# Side-chain preferences of a nanobody against an Alba-like domain

A tyrosine near the amino terminus of the target marks this binding site, where a helical surface meets the edge of a β-strand. The target is the DNA/RNA-binding protein Alba-like domain-containing protein of Auxenochlorella protothecoides, possibly a single domain of it, and the binder is a nanobody. Every structure and outcome here comes from prediction, and none from experiment.

Target sequence: MTYLSTAKRHLQQHGSVHITALGTALSSLVTLSEVLKNSKLVDEVKLTTCLEHFKDEFSDRQKPKMDIMLTKSAAFDKIMAEEAKKQNDHAGVHGVQVHFPSE

Starting nanobody: QVQLVESGGGLVQAGGSLRLSCAASGRISSNYLMGWFRQAPGKERESVAAINWDGSWTHYADSVKGRFTISRDNSKNTVYLQMNSLKPEDTAVYYCAANAAIEIGSPPPTDYWGQGTQVTVSS

Numbering is sequential along each chain and follows no antibody scheme. In the starting model, CDR3 forms backbone hydrogen bonds with target H18 and T20, while binder I102 and I104 both rest against that tyrosine, Y3. CDR1 and CDR2 lie over the target's strands, and the framework meets target H14. Each mutant is made from, and compared with, the best design so far, called the reference. Substitutions are always in the binder.

## CDR3 and the strand edge

E103I replaces a glutamate that lies against target T20. The mutant comes out far behind in the prediction. It has no reliable placement on the target, so its contacts cannot be read. Sitting between two residues that face the helices, position 103 probably points toward solvent, where a branched hydrocarbon may be a poor fit.

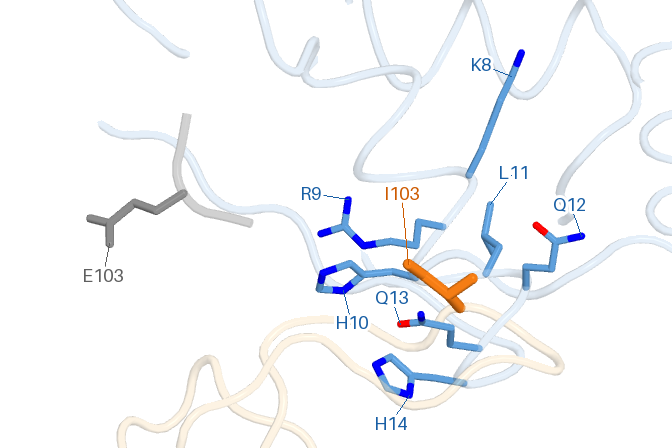
E103I is laid onto the earlier design's pose near target K8 to H14, with the old side chain gray, the new one orange and the target's residues blue. The close-ups each come from a single predicted structure, whose polar contacts are dashed; the description keeps to bonds found in a majority of the models.

D54N/I102L/I104P changes an aspartate with no stable contact and both isoleucines. I102 touches target Y3, T6, A7, H10, V17 and I19, and I104 touches Y3, I19, A25, S28 and L29. The prediction puts this mutant far behind, without a dependable binding mode. Proline lacks an amide hydrogen and could disrupt the backbone pairing of position 104 with T20, although the substitutions cannot be judged separately.

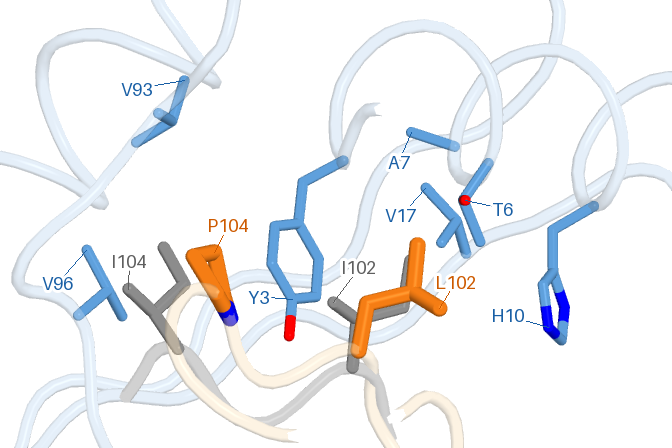
I102L and I104P are shown with target Y3, T6, A7, H10 and V17.

## The CDR loops across the sheet and helices

L33Y/N99I/E103Q alters residues that contact target M69, H14 and T20, respectively. This mutant comes out ahead and becomes the reference. Y33 keeps M69 and adds H18, whereas I99 only grazes H14 and Q103 only grazes Y3 and T20. Binder S30 gains a hydrogen bond to target K65, and binder N31 loses its backbone bond to H18. The longer reach of the aromatic ring is a plausible benefit, but this comparison does not isolate it.

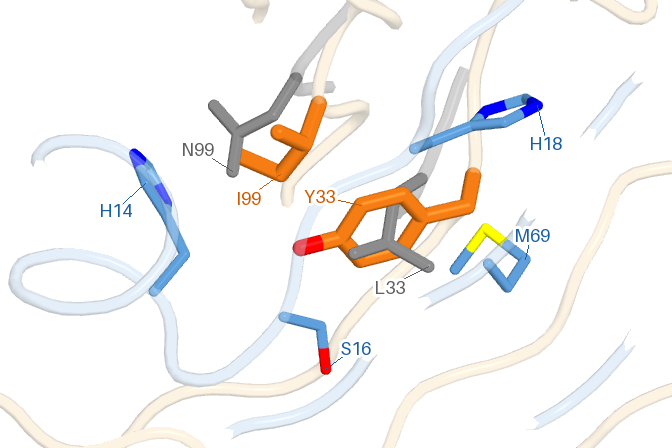
L33Y and N99I are shown with target H14, S16, H18 and M69.

In Y32D/W57M/I102N, the outgoing Y32 brushes target H18, W57 covers V45, K46 and M69, and I102 sits between Y3 and the strand. The result falls far behind, and the model finds no convincing complex. A polar amide in a largely nonpolar pocket is a likely cost, though the loss of two aromatic rings may also matter.

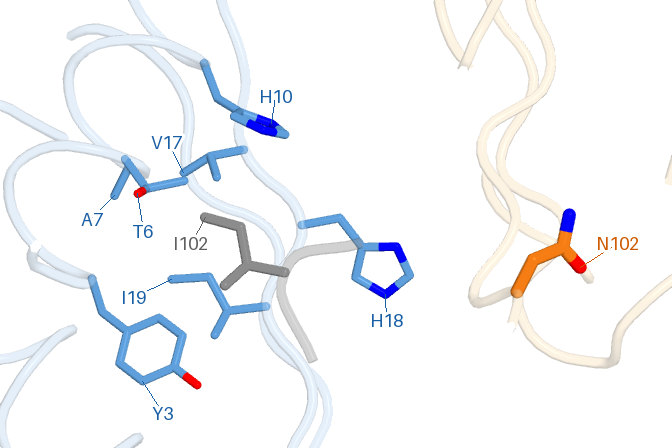
I102N is laid onto the earlier design's pose among target Y3, T6, A7, H10 and V17 to I19.

Y32L/Q103R/I104V combines two lightly engaged positions, Y32 by target H18 and Q103 by Y3 and T20, with the closely packed I104. It comes out far behind in the prediction. L32 makes no lasting contact, and R103 touches as lightly as glutamine did. V104 keeps the backbone pairing with T20 but no longer reaches I19 or S28. Valine may underfill the site, with the share of the other substitutions unknown.

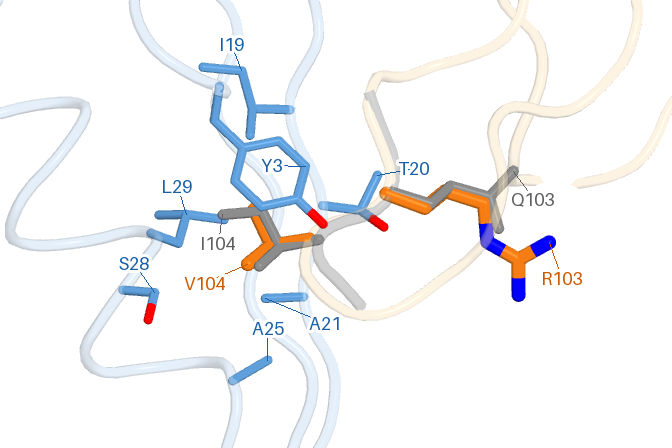
I104V and Q103R are shown with target Y3, I19, T20, A21, A25, S28 and L29.

## CDR3 from base to tip

P109L replaces a proline that has no persistent contact with the target. The prediction places the mutant far ahead, and it is carried forward as the reference. L109 makes no persistent contact either, so the interface does not explain the gain. Removing the proline ring may let CDR3 settle into a more suitable shape.

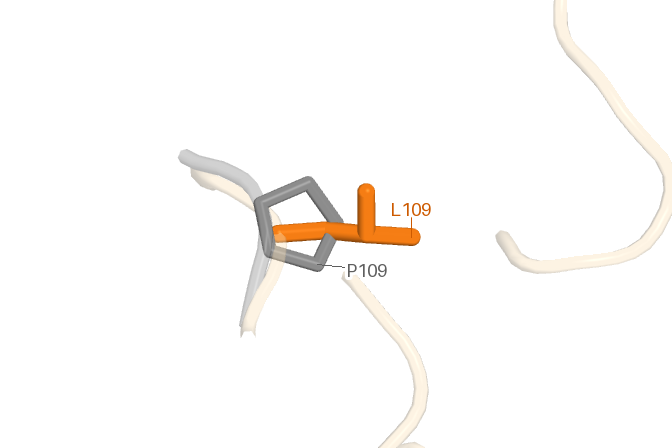
P109L is shown with no target residue close enough to be drawn.

Q103I exchanges the glutamine that skims target Y3 and T20. This mutant ends up far behind, with no trustworthy pose. Isoleucine has now had the same effect in two backgrounds, whereas glutamate, glutamine and arginine all allow a docked model. A flexible, polar side chain seems to suit the position.

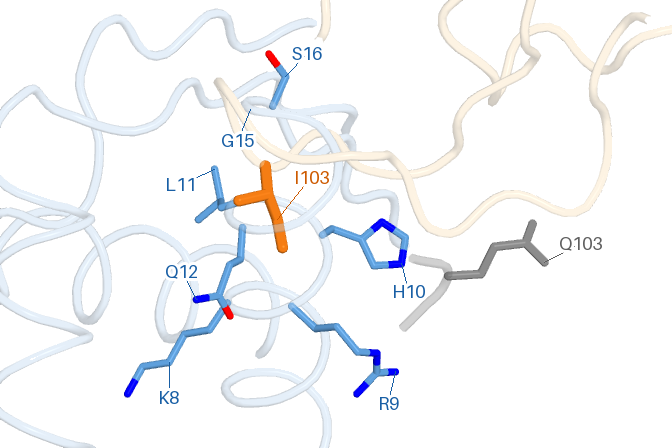
Q103I is laid onto the earlier design's pose near target K8 to Q12, G15 and S16.

I102F puts a ring in place of the isoleucine lodged among target Y3, T6, A7, H10, V17 and I19. It comes out behind. F102 keeps its backbone bonds and reaches target L32, but leaves A7, H10 and V17. The hydrogen bonds from binder N31 to K65 and from G105 to Y3 disappear. New contacts from binder Y33, H59 and D111 to target S16, V45 and H14, respectively, do not make up the difference. The flat ring appears to match the pocket less well.

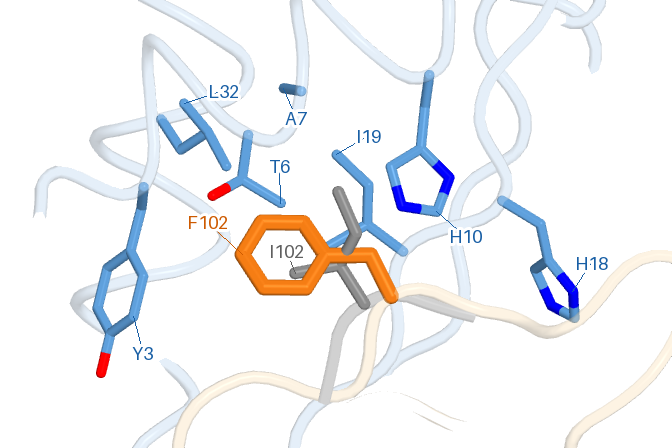
I102F is shown with target Y3, T6, A7, H10, H18, I19 and L32.

## CDR1 and CDR2 on the sheet

S30R/Y33Q/S56P removes the serine bonded to target K65, the tyrosine lying on H18 and M69, and a serine just touching K46. The mutant trails far behind in the prediction and cannot be placed with confidence. Arginine beside a lysine, the missing ring and a proline constraining CDR2 are all possible causes.

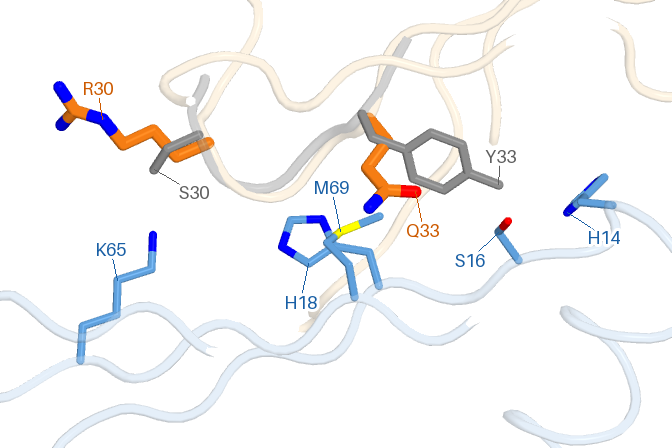
S30R and Y33Q are laid onto the earlier design's pose with target H14, S16, H18, K65 and M69.

W53Y changes a tryptophan in marginal contact with target D67. It comes out ahead and is adopted as the reference. Y53 has no regular partner on the target, so contacts leave the improvement unexplained. A smaller, more polar ring may simply sit more easily at the rim.

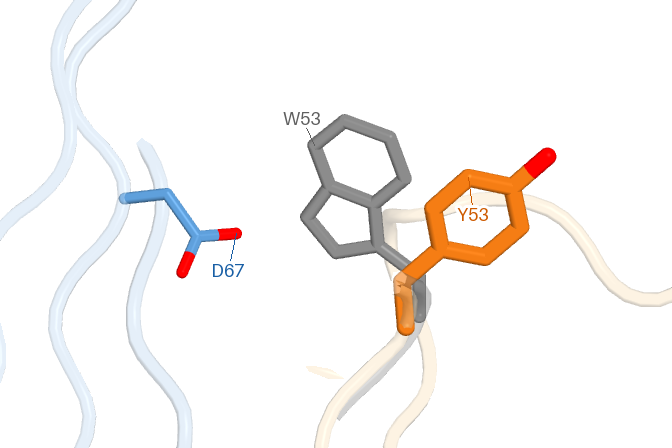
W53Y is shown with target D67.

## The helical pocket and the strand beside it

I104F enlarges the side chain set against target Y3, I19, A25, S28 and L29. The prediction leaves it far behind. F104 loses A25 but reaches A21 and L32 and adds backbone pairing with L22. Binder S56 gains a hydrogen bond to K46, while the bond from G105 to Y3 is lost. The ring probably displaces the loop, and its wider reach brings no net advantage.

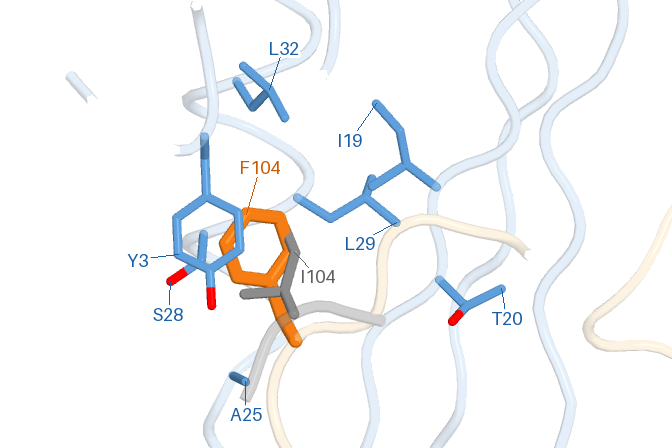
I104F is shown with target Y3, I19, T20, A25, S28, L29 and L32.

Y33R places a charged side chain where tyrosine rests on target H18 and M69. This mutant falls behind. R33 hydrogen bonds to both the side chain and backbone of target S16 and keeps M69, but gives up H18. Binder S47 loses its bond to the H14 backbone, and W57 leaves K46 and T71. The new polar bonds apparently do not repay the lost packing.

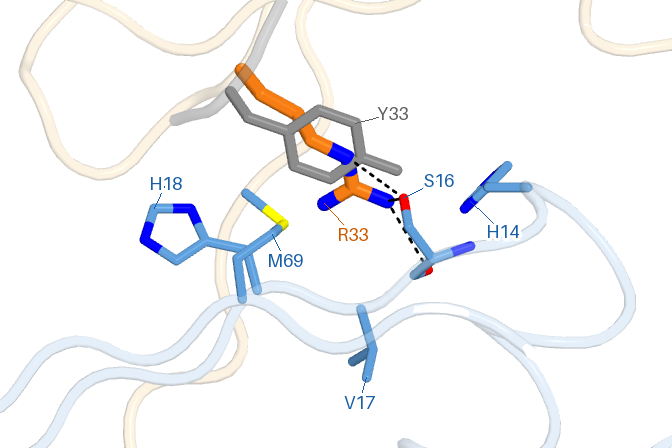
Y33R is shown with target H14, S16, V17, H18 and M69.

Y32L/A101N/I104T alters Y32, which brushes target H18, A101, which lies against it, and I104 in the helical pocket. The combination comes out far behind. L32 has no stable contact, while N101 hydrogen bonds to H18 and touches T20. T104 bonds to the A25 backbone but loses Y3 and I19. Binder N31 also releases K65, and W57 leaves S16 and T71. Threonine may be too small and polar here, but Y32L accompanies both it and the earlier valine, so neither is tested alone.

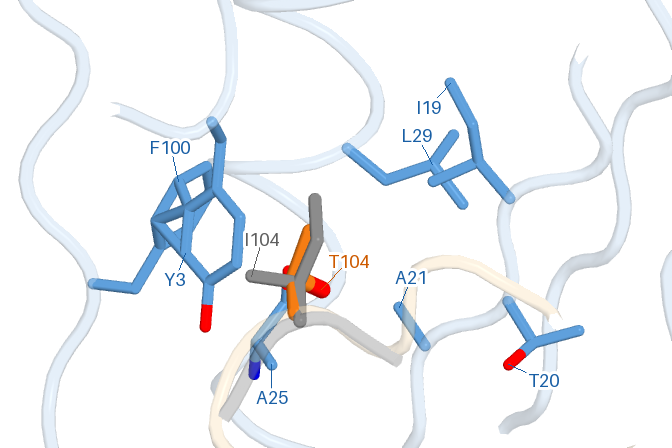
I104T is shown with target Y3, I19, T20, A21, A25, L29 and F100.

I102L moves a single methyl branch in the residue that contacts target Y3, T6, A7, H10, V17 and I19. In the prediction it lands far behind. The binder shifts, and L102 now meets Y3, I19, A21 and L29, without the backbone bonds to H18 and T20. Binder F37 and S47 lose H14, and W57 loses T71. Isoleucine's β-branch favors extended backbone and may help hold the loop in register.

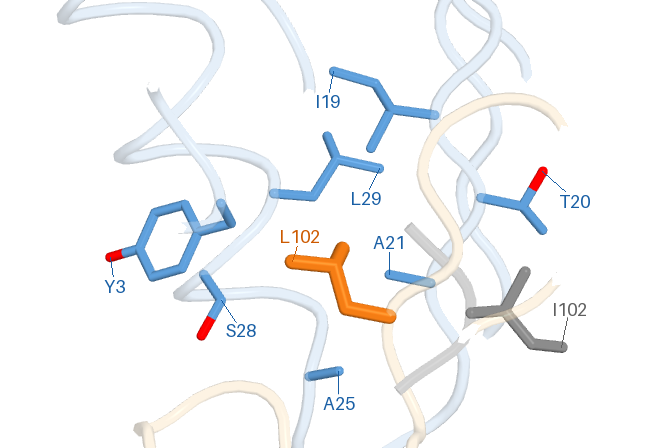
I102L is shown with target Y3, I19, T20, A21, A25, S28 and L29, with the old binder laid onto the new pose.

I102Y brings a phenol to the same pocket, where isoleucine spans from target Y3 to H10 and V17. It also comes out far behind. Y102 preserves the backbone bonds but packs only against Y3, T6 and I19. Binder S47 loses its bond to H14, and W57 leaves S16 and T71. As with phenylalanine, the ring misses A7, H10 and V17, and the hydroxyl may be hard to accommodate.

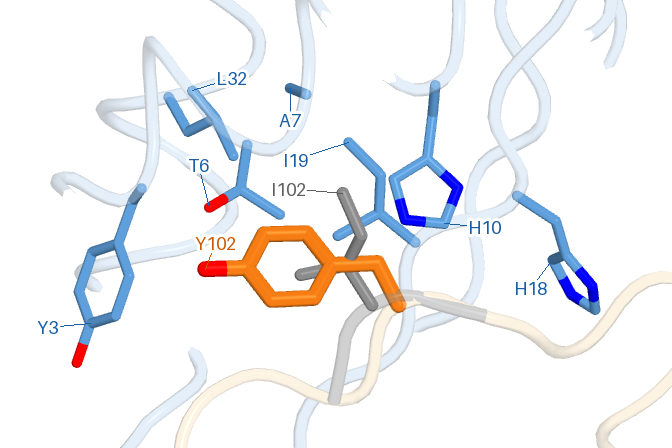
I102Y is shown with target Y3, T6, A7, H10, H18, I19 and L32.

Y33L restores the starting leucine in place of the tyrosine on target H18 and M69. The mutant comes out behind the reference. L33 retains only M69. Binder S56 gains a hydrogen bond to K46, but W57 loses K46 and T71, and H59 loses T71. This isolated reversal supports a contribution from Y33, probably through bridging H18 and M69 and helping to position CDR2.

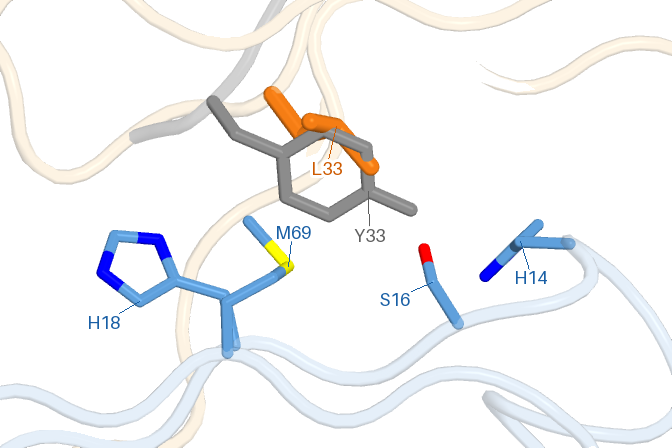
Y33L is shown with target H14, S16, H18 and M69.

## The complete interface

The best design carries L33Y/W53Y/N99I/E103Q/P109L. It comes out far ahead of the starting nanobody in the prediction, with a confidently modelled interface.

Final nanobody: QVQLVESGGGLVQAGGSLRLSCAASGRISSNYYMGWFRQAPGKERESVAAINYDGSWTHYADSVKGRFTISRDNSKNTVYLQMNSLKPEDTAVYYCAAIAAIQIGSPPLTDYWGQGTQVTVSS

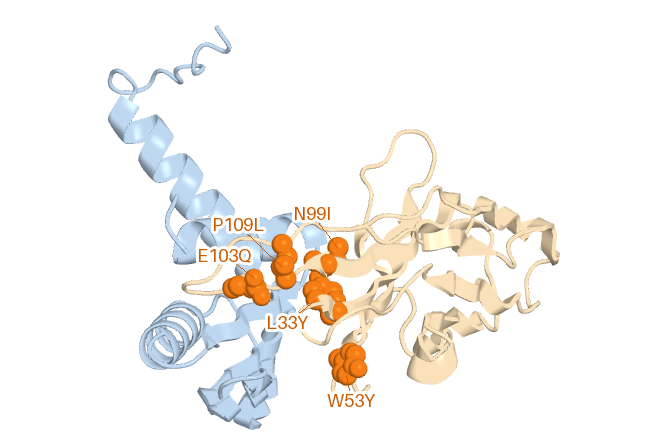
The whole final complex is shown with the target pale blue, the binder pale orange and the side chains that differ from the start as orange spheres.

The predictions favor a CDR3 that pairs its backbone with target H18 and T20 and presents isoleucines at 102 and 104 to the surface around Y3 and I19. Between them, position 103 appears to need a flexible polar residue. Tyrosine is preferred at binder position 33, across target H18 and M69. Supporting contacts come from binder S30 and N31 at K65, W57 on the sheet, and F37, S47 and I99 at H14, although their individual value is untested. L109 and Y53 are favored despite making no stable contact.

The predictions disfavor leucine or aromatic rings at 102, phenylalanine at 104, isoleucine at 103, and arginine or leucine at 33. Smaller or polar residues in place of either isoleucine, and proline at 104, fare poorly too, but appear only in combinations. For predicted binding to this target, preserving the close fit of the two isoleucines matters more than adding hydrogen bonds or bulk.